# Reading a nanobody interface on ribosomal protein uL23

The target was large ribosomal subunit protein uL23.

Target sequence: MDPYDIILHPYVTEKTMRMIEENNALQFVVRMDANKKMIKEAVEKIFNVKVEKVNTRITKKGKIAVVKLTPEYKAEDIGMRIGIF

Starting nanobody, numbered sequentially rather than by an antibody scheme: QVQLVESGGGLVQAGGSLRLSCAASGRGLVILEQGWYRQAPGKQRELVAAIDFLGRTNYGDFVKGRFTISRGNAKNTVYLQMNSLSVEDTAVYYCAARAIPILSDPDDEFEPDIYWGQGTQVTVSS

Backbone model:
């Protein structure tokens, strides 16, 4: 599966914006059929980072992935690249 | 609410180049995709180029490698480098952005909206 087809859009709330800085983590809406390994590999390839951990949950907005980066990468830098207002 | 500010249009001789820029500004939104459409008199508006939040690009068939969309250093700014222009490229070029809101309540509904700039005229003379 193409990594660019796994990640559908960023999942951004006031809480998830705080987690970017506080937890070094980003959240995305992902394909329902994507597992944690697929999500990790997609994020690493697209953003050129290393992922420490992926957690997923199912919501009425779809499957949400919480993607924590390893300490040498800053999730804030990715947030700025994707244009969070 | 997103505002799109376009610049870089104008008059150019055939074979020449122009660089368009579009800066998106506004609070409480996340840009999913930003790009350019064009419309010549009597014709339908058509995609020129777009770049999404993952960096994936999409070009209209007529571009044929002559144009390149890129992100700039400034936040939410994109550039369209237009080379090898011909008279057929004469049109109003519109910046467009597809965006979603930043939600205070995770249970709030949202739908992506499309925002348009005012357009910049590009005129190619022979």
């Amino acid at each position: 599966m193409d990594p660019y087809d796994i990640i559908l859009h960023p999942y951004v709330t006031e809480k998830t914006m705080r987690m970017i800085e506080e937890n070094n983590a980003l959240q995305f809406v992902v394909r329902m059929d994507a597992n944690k390994k697929m999500i990790k590999e997609a994020v690493e390839k697209i953003f050129n980072v290393k992922v420490e951990k992926v957690n997923t949950r199912i919501t009425k907005k779809g499957k949400i992935a919480v993607v924590k980066l390893t300490p040498e990468y800053k999730a804030e830098d990715i947030g700025m690249r994707i244009g969070i207002f | 609410q997103v505002q799109l500010v376009e610049s870089g249009g104008g008059l150019v001789q055939a074979g020449g180049s122009l660089r368009l820029s579009c800066a998106a500004s506004g609070r409480g939104l996340v840009i999913l995709e930003q790009g350019w459409y064009r419309q010549a008199p009597g014709k339908q508006r058509e995609l020129v180029a777009a770049i999404d939040f993952l960096g994936r690009t999409n070009y209209g068939d007529f571009v044929k490698g002559r144009f390149t969309i890129s992100r700039g250093n400034a936040k939410n700014t994109v550039y369209l480098q237009m080379n090898s222009l011909s008279v057929e490229d004469t049109a109003v070029y519109y910046c467009a952005a597809r965006a979603i809101p930043i939600l205070s309540d995770p249970d709030d509904e949202f739908e992506p909206d499309i925002y348009w700039g005012q357009g910049t005229q590009v005129t190619v003379s022979s």

All structures and binding outcomes here are computed predictions, not measurements.

## 1. L29F+L54R+F110I

In the starting binder, Leu29 of CDR1 lay against target Phe85 and shared a backbone hydrogen bond with it. Leu54 of CDR2 touched target Tyr4, Ile46 and Phe47, and Phe110 of CDR3 met target His9 and Lys61. Once L29F+L54R+F110I was in the sequence, predicted affinity was about unchanged, so the start remained the parent sequence, the best design so far and the basis for further edits.

Arg54 hydrogen-bonded to the target backbone at Tyr4 and Ile7, while Phe29 and Ile110 only grazed the target. Opposing effects may have cancelled.

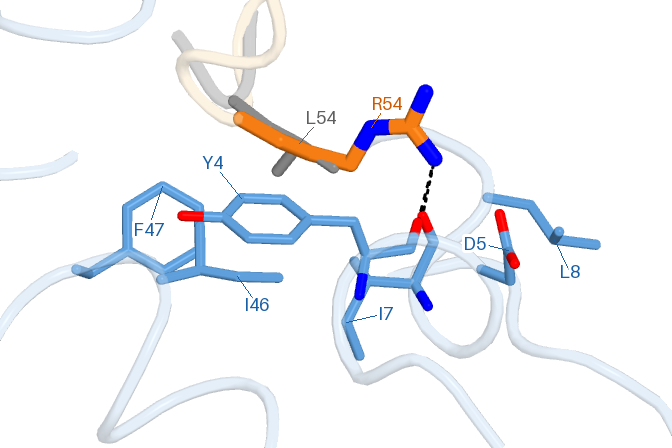
L54R near target Tyr4, Ile7 and Ile46, with the old side chain gray, the new one orange and target residues blue. These views use one predicted model apiece and draw its polar contacts as dashes; only those that persist from model to model count as bonds in the text.

## 2. F53V+R56I+D108E

Binder Phe53 in CDR2 rested on target Leu8, His9, Pro10 and Ile82. Nearby Arg56 formed a salt bridge with target Asp5 and both touched and hydrogen-bonded to target Tyr4, while the CDR3 backbone at Asp108 bonded to target Lys61. With F53V+R56I+D108E, the binder was predicted to hold the target far less firmly.

No reliable bound arrangement emerged. Losing an aromatic ring and a charge pair together was a plausible cause.

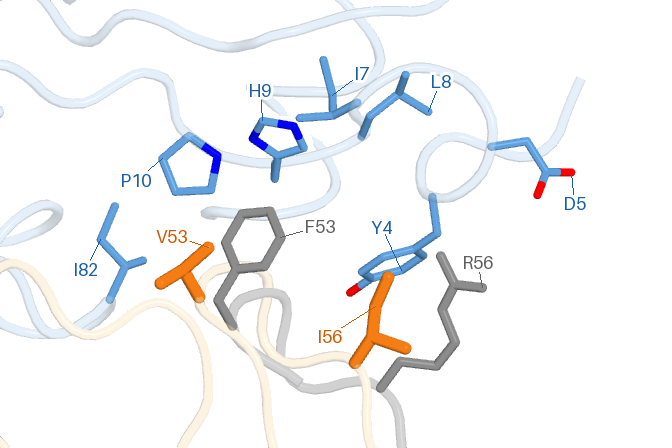
F53V+R56I with target Tyr4, Asp5, His9 and Pro10.

## 3. L29F

This variant changed only binder Leu29, the partner of target Phe85. With L29F, the prediction was that the binder may well bind more avidly, and it became the parent sequence.

Phe29 gave up those contacts and merely brushed target Gly83, while binder Leu54 gained contact with target Ile7. The contacts did not clearly explain the improvement.

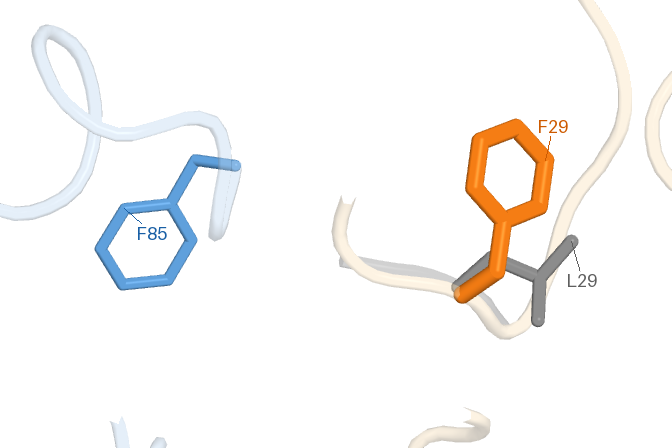
L29F beside target Phe85.

## 4. L32Y+I102L+F110Y

Binder Leu32 in CDR1 touched target His9 and Pro10, and Ile102 in CDR3 covered target Val12, Thr13 and Met17. Binder Phe110 now only skimmed target Lys61. Due to L32Y+I102L+F110Y, the modelled interaction was severely undermined.

Tyr32 and Leu102 kept the same partners, and Tyr110 reached target His9, Tyr11 and Lys61. However, binder Arg56 lost its salt bridge, and contacts with target Leu8 and Ile84 vanished. The added bulk may have shifted the binder, costing more than the new contacts returned.

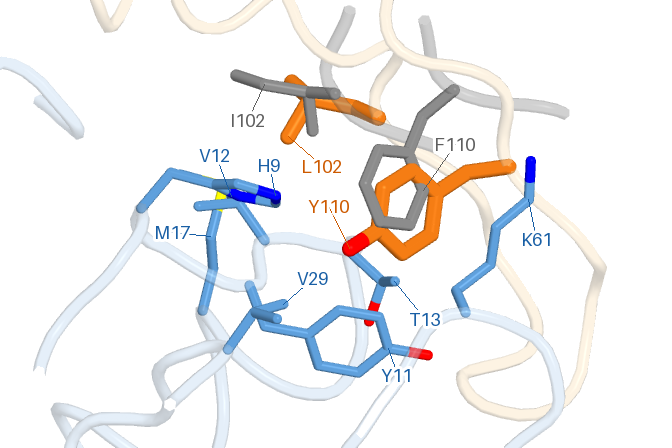
I102L+F110Y with target His9, Tyr11, Val12, Met17 and Lys61.

## 5. R56Y

Binder Arg56, which paired with target Asp5 and bonded to the backbone of target Tyr4, was edited alone. The binder bearing R56Y fell far short of the parent sequence in predicted binding.

Tyr56 still leaned on target Tyr4 but made neither polar interaction, and binder Val30 lost target Ile84. A neutral ring apparently could not replace a positive group facing an aspartate.

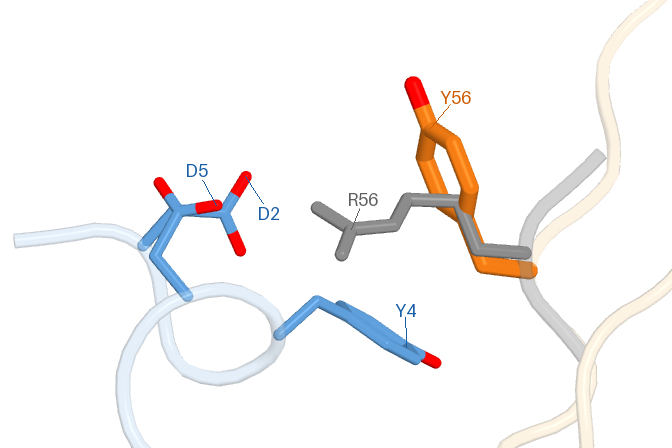
R56Y with target Asp2, Tyr4 and Asp5.

## 6. L103D+S104T

In CDR3, Leu103 paired backbone to backbone with target Val12 and Glu14 and touched target Thr13. Binder Ser104 hydrogen-bonded to the same glutamate. L103D+S104T was a large predicted loss for binding.

Asp103 gained a salt bridge to target Lys61, but neither new residue hydrogen-bonded to Glu14, although Thr104 touched it. The charge pair probably could not make up for loosening this stretch of loop.

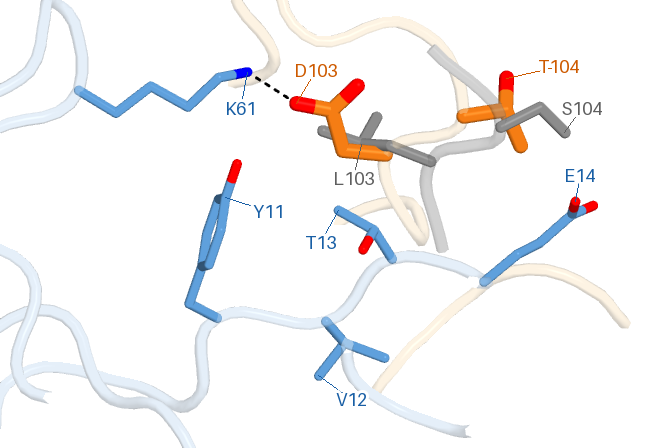
L103D+S104T with target Val12, Glu14 and Lys61.

## 7. I102Y+S104Y

Tyrosines replaced binder Ile102, which lay over target Val12, Thr13 and Met17, and binder Ser104, the partner of target Glu14. Once I102Y+S104Y was in place, expected affinity was lower.

Tyr102 kept Val12 and Met17 and bonded to the backbone of target Ile84, but Tyr104 only grazed target Thr13. The missing bond to Glu14 was a possible cause, though neither edit was isolated.

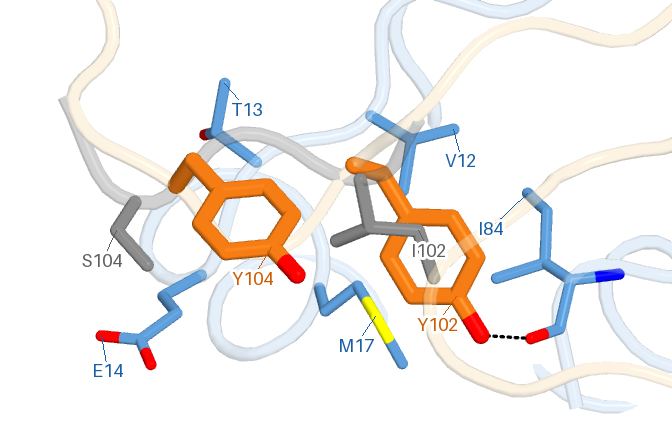
I102Y+S104Y with target Val12, Glu14, Met17 and Ile84.

## 8. S104H+I114D

Binder Ser104 bonded to target Glu14, whereas Ile114, later in CDR3, had no lasting target contact. With S104H+I114D, the modelled binder held the target more firmly, and both edits entered the parent sequence.

His104 kept the hydrogen bond and also lay against Glu14. Asp114 found no steady partner, and binder Leu54 lost target Ile7. Histidine's fuller contact might explain the gain, but an indirect effect of Asp114 remained possible.

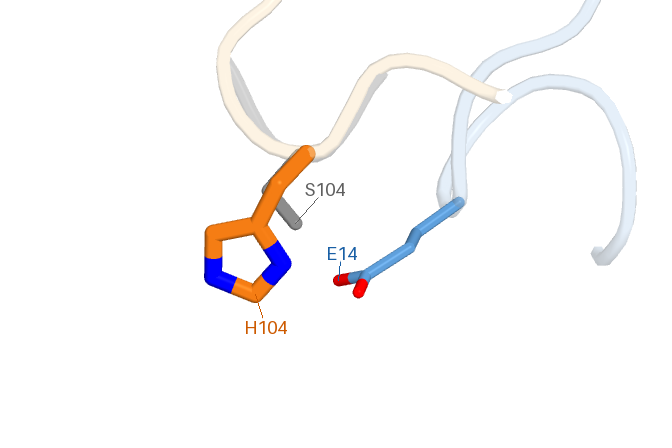
S104H beside target Glu14.

## 9. V30M+F53L+R56H

Binder Val30 in CDR1 touched target Val12 and Ile84, Phe53 covered the patch around target Pro10, and Arg56 engaged target Tyr4 and Asp5. With V30M+F53L+R56H, the binder was expected to bind far less avidly.

It could not be placed on the target with confidence. As in variant 2, changing Phe53 and Arg56 together may have removed the main CDR2 anchors.

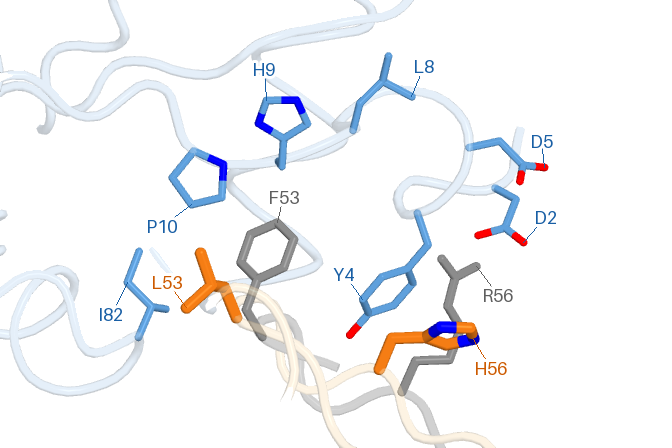
F53L+R56H with target Tyr4, Asp5, Pro10 and Ile82.

## 10. H104R

Binder His104 touched and hydrogen-bonded to target Glu14. H104R left the computed interaction essentially undisturbed, and the parent sequence kept histidine.

Arg104 stayed against Glu14 and formed a salt bridge with it. The cost of desolvating and ordering a long, charged side chain may have offset the attraction.

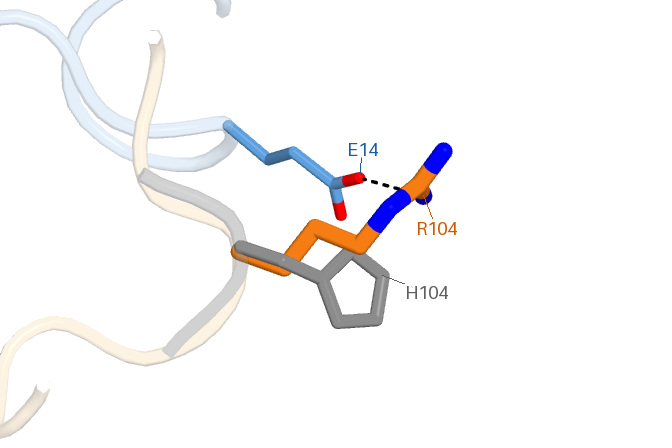
H104R beside target Glu14.

## 11. H104E+D108E

Glutamates replaced binder His104, facing target Glu14, and binder Asp108, whose backbone bonded to target Lys61. The binder bearing H104E+D108E was predicted to underperform the parent sequence by a wide margin.

Glu108 preserved the backbone bond, but Glu104 put a negative charge beside Glu14. Repulsion was the likeliest explanation, consistent with histidine and arginine both being accepted there.

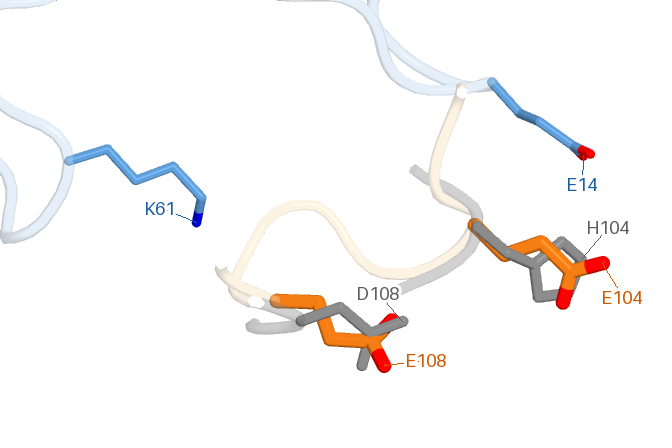
H104E+D108E with target Glu14 and Lys61.

## 12. F53W

This edit enlarged binder Phe53, seated on target Leu8, His9, Pro10 and Ile82. F53W was a predicted loss for binding.

Trp53 kept those partners and added target Ile7 and Phe28, yet binder Arg56 lost its bond to the backbone of target Tyr4. The larger ring may have displaced its neighbours, so that wider contact gave a poorer fit.

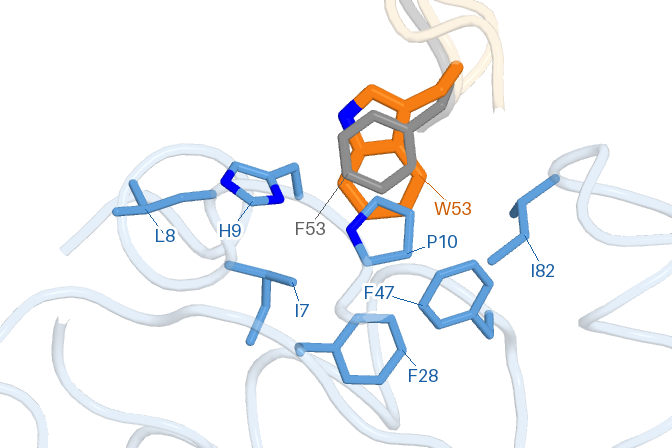
F53W with target Ile7, His9, Pro10, Phe28 and Ile82.

## 13. L54R

Binder Leu54 sat among target Tyr4, Ile46 and Phe47. Once L54R alone was in the sequence, computed affinity was lower.

Arg54 again bonded to the target backbone at Tyr4 and Ile7. Contact with target Phe47 passed to binder Phe53, and binder Arg56 lost its hydrogen bond to Tyr4. This hydrophobic patch seemed to prefer leucine, and the penalty may have masked the benefit of L29F in variant 1.

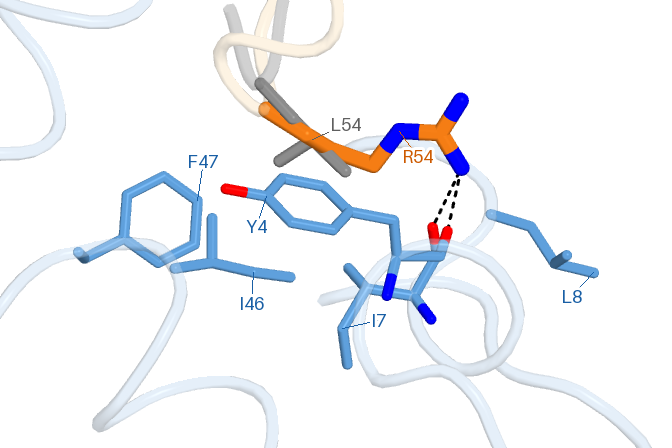
L54R with target Tyr4, Ile7, Ile46 and Phe47.

## 14. V30I+L54Y+L103Y

Binder Val30 met target Val12 and Ile84, Leu54 occupied the patch around target Ile46, and Leu103 ran along target Val12 to Glu14. With V30I+L54Y+L103Y, the binder held the target much less firmly in the prediction.

No trustworthy complex was available to inspect. Every edit added bulk, so crowding was possible, but none could be singled out.

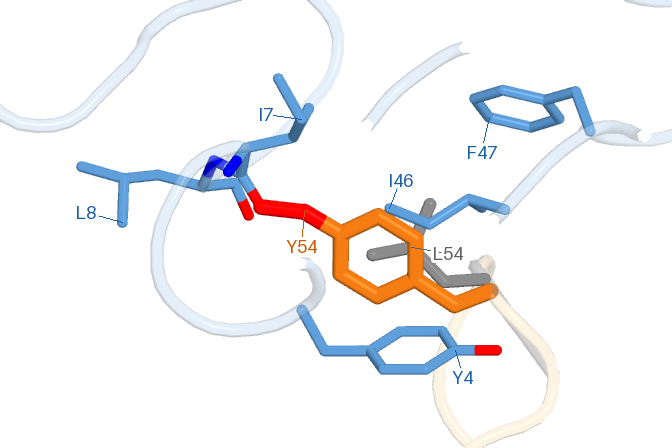
L54Y with target Tyr4, Ile46 and Phe47.

## 15. F110I

In the current parent sequence, binder Phe110 had no persistent target contact. With F110I, the modelling suggested that the binder may well bind more avidly, and the edit was carried forward.

Ile110 nestled against target His9, Tyr11 and Lys61. Binder Leu54 regained target Ile7, while binder Leu32 lost target Pro10. The smaller, branched side chain probably fitted better than a ring, although its faint contact in variant 1 suggested that the surrounding sequence mattered.

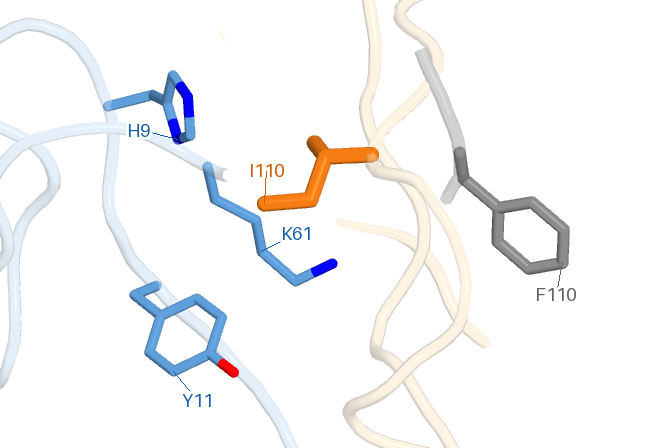
F110I with target His9, Tyr11 and Lys61.

## 16. P106E+P112F+D113S

In CDR3, the backbone of Pro106 bonded to target Lys61, while Pro112 and Asp113 had no steady target partners. Due to P106E+P112F+D113S, the predicted interaction was reinforced, and this variant became the parent sequence.

Glu106 kept the backbone bond and added a salt bridge to target Arg57. Phe112 reached target His9, Ser113 made no lasting contact, and binder Leu32 recovered target Pro10. Charge pairing, aromatic contact and release from proline's rigidity could each have contributed.

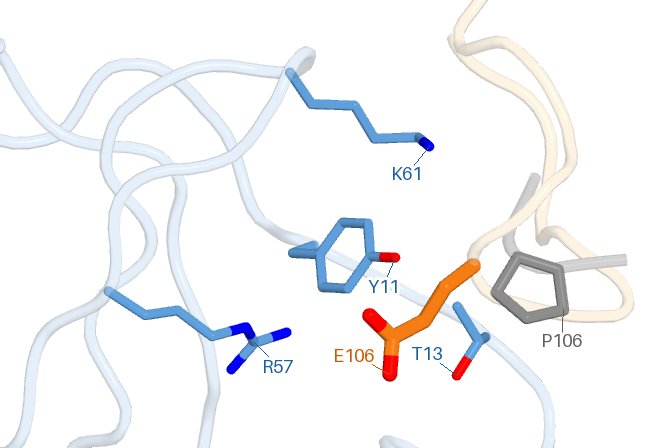
P106E with target Arg57 and Lys61.

## 17. F53T+R56S

Binder Phe53 now spanned target Ile7 through Pro10 and Ile82, while binder Arg56 touched target Tyr4 and paired with target Asp5. The binder bearing F53T+R56S greatly underperformed the parent sequence in computed binding.

Thr53 retained packing only with Pro10 and bonded to the Ile82 backbone. Ser56 touched Tyr4 without any salt bridge. These small polar side chains probably supplied too little nonpolar surface and lacked the charge to pair with Asp5.

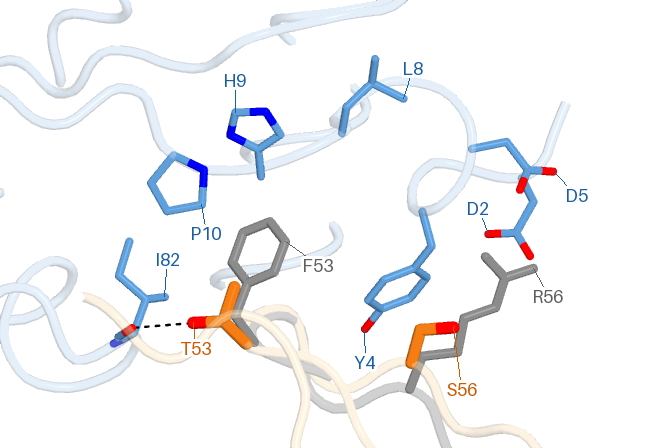
F53T+R56S with target Tyr4, Asp5, Pro10 and Ile82.

## The best design and what the target favors

Variant 16 was the best overall, with far better predicted binding than the start. It carried L29F+S104H+P106E+F110I+P112F+D113S+I114D.

Final sequence: QVQLVESGGGLVQAGGSLRLSCAASGRGFVILEQGWYRQAPGKQRELVAAIDFLGRTNYGDFVKGRFTISRGNAKNTVYLQMNSLSVEDTAVYYCAARAIPILHDEDDEIEFSDYWGQGTQVTVSS

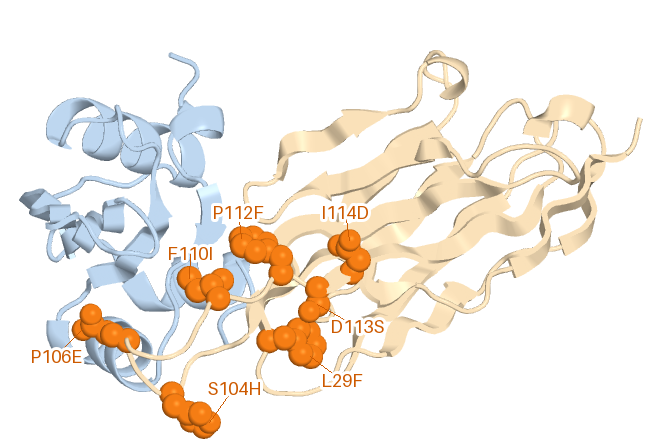
The final complex, with the target pale blue, the binder pale orange and side chains that differ from the start as orange spheres.

In the binder's CDR2, the predictions favored phenylalanine at 53 over target Leu8 to Pro10 and Ile82, leucine at 54 against target Tyr4, Ile46 and Phe47, and arginine at 56 opposite target Asp5. In CDR1, they favored Phe29 for unclear reasons, alongside the retained aliphatic Val30 and Leu32.

In CDR3, they favored Ile102 against target Val12 and Met17, intact backbone pairing at Leu103, and a hydrogen-bond donor or positive side chain at 104 facing target Glu14. Isoleucine suited position 110 near target His9 and Tyr11. An acid at 106 near target Arg57 and an aromatic ring at 112 were supported only as part of a group.

The predictions argued against shrinking or enlarging binder Phe53, charging position 54, removing Arg56, or placing an acid at 103 or 104, although several of these warnings rested on combined edits. Added contacts tended to be disfavored when they came at the expense of polar links to target Tyr4, Asp5 or Glu14.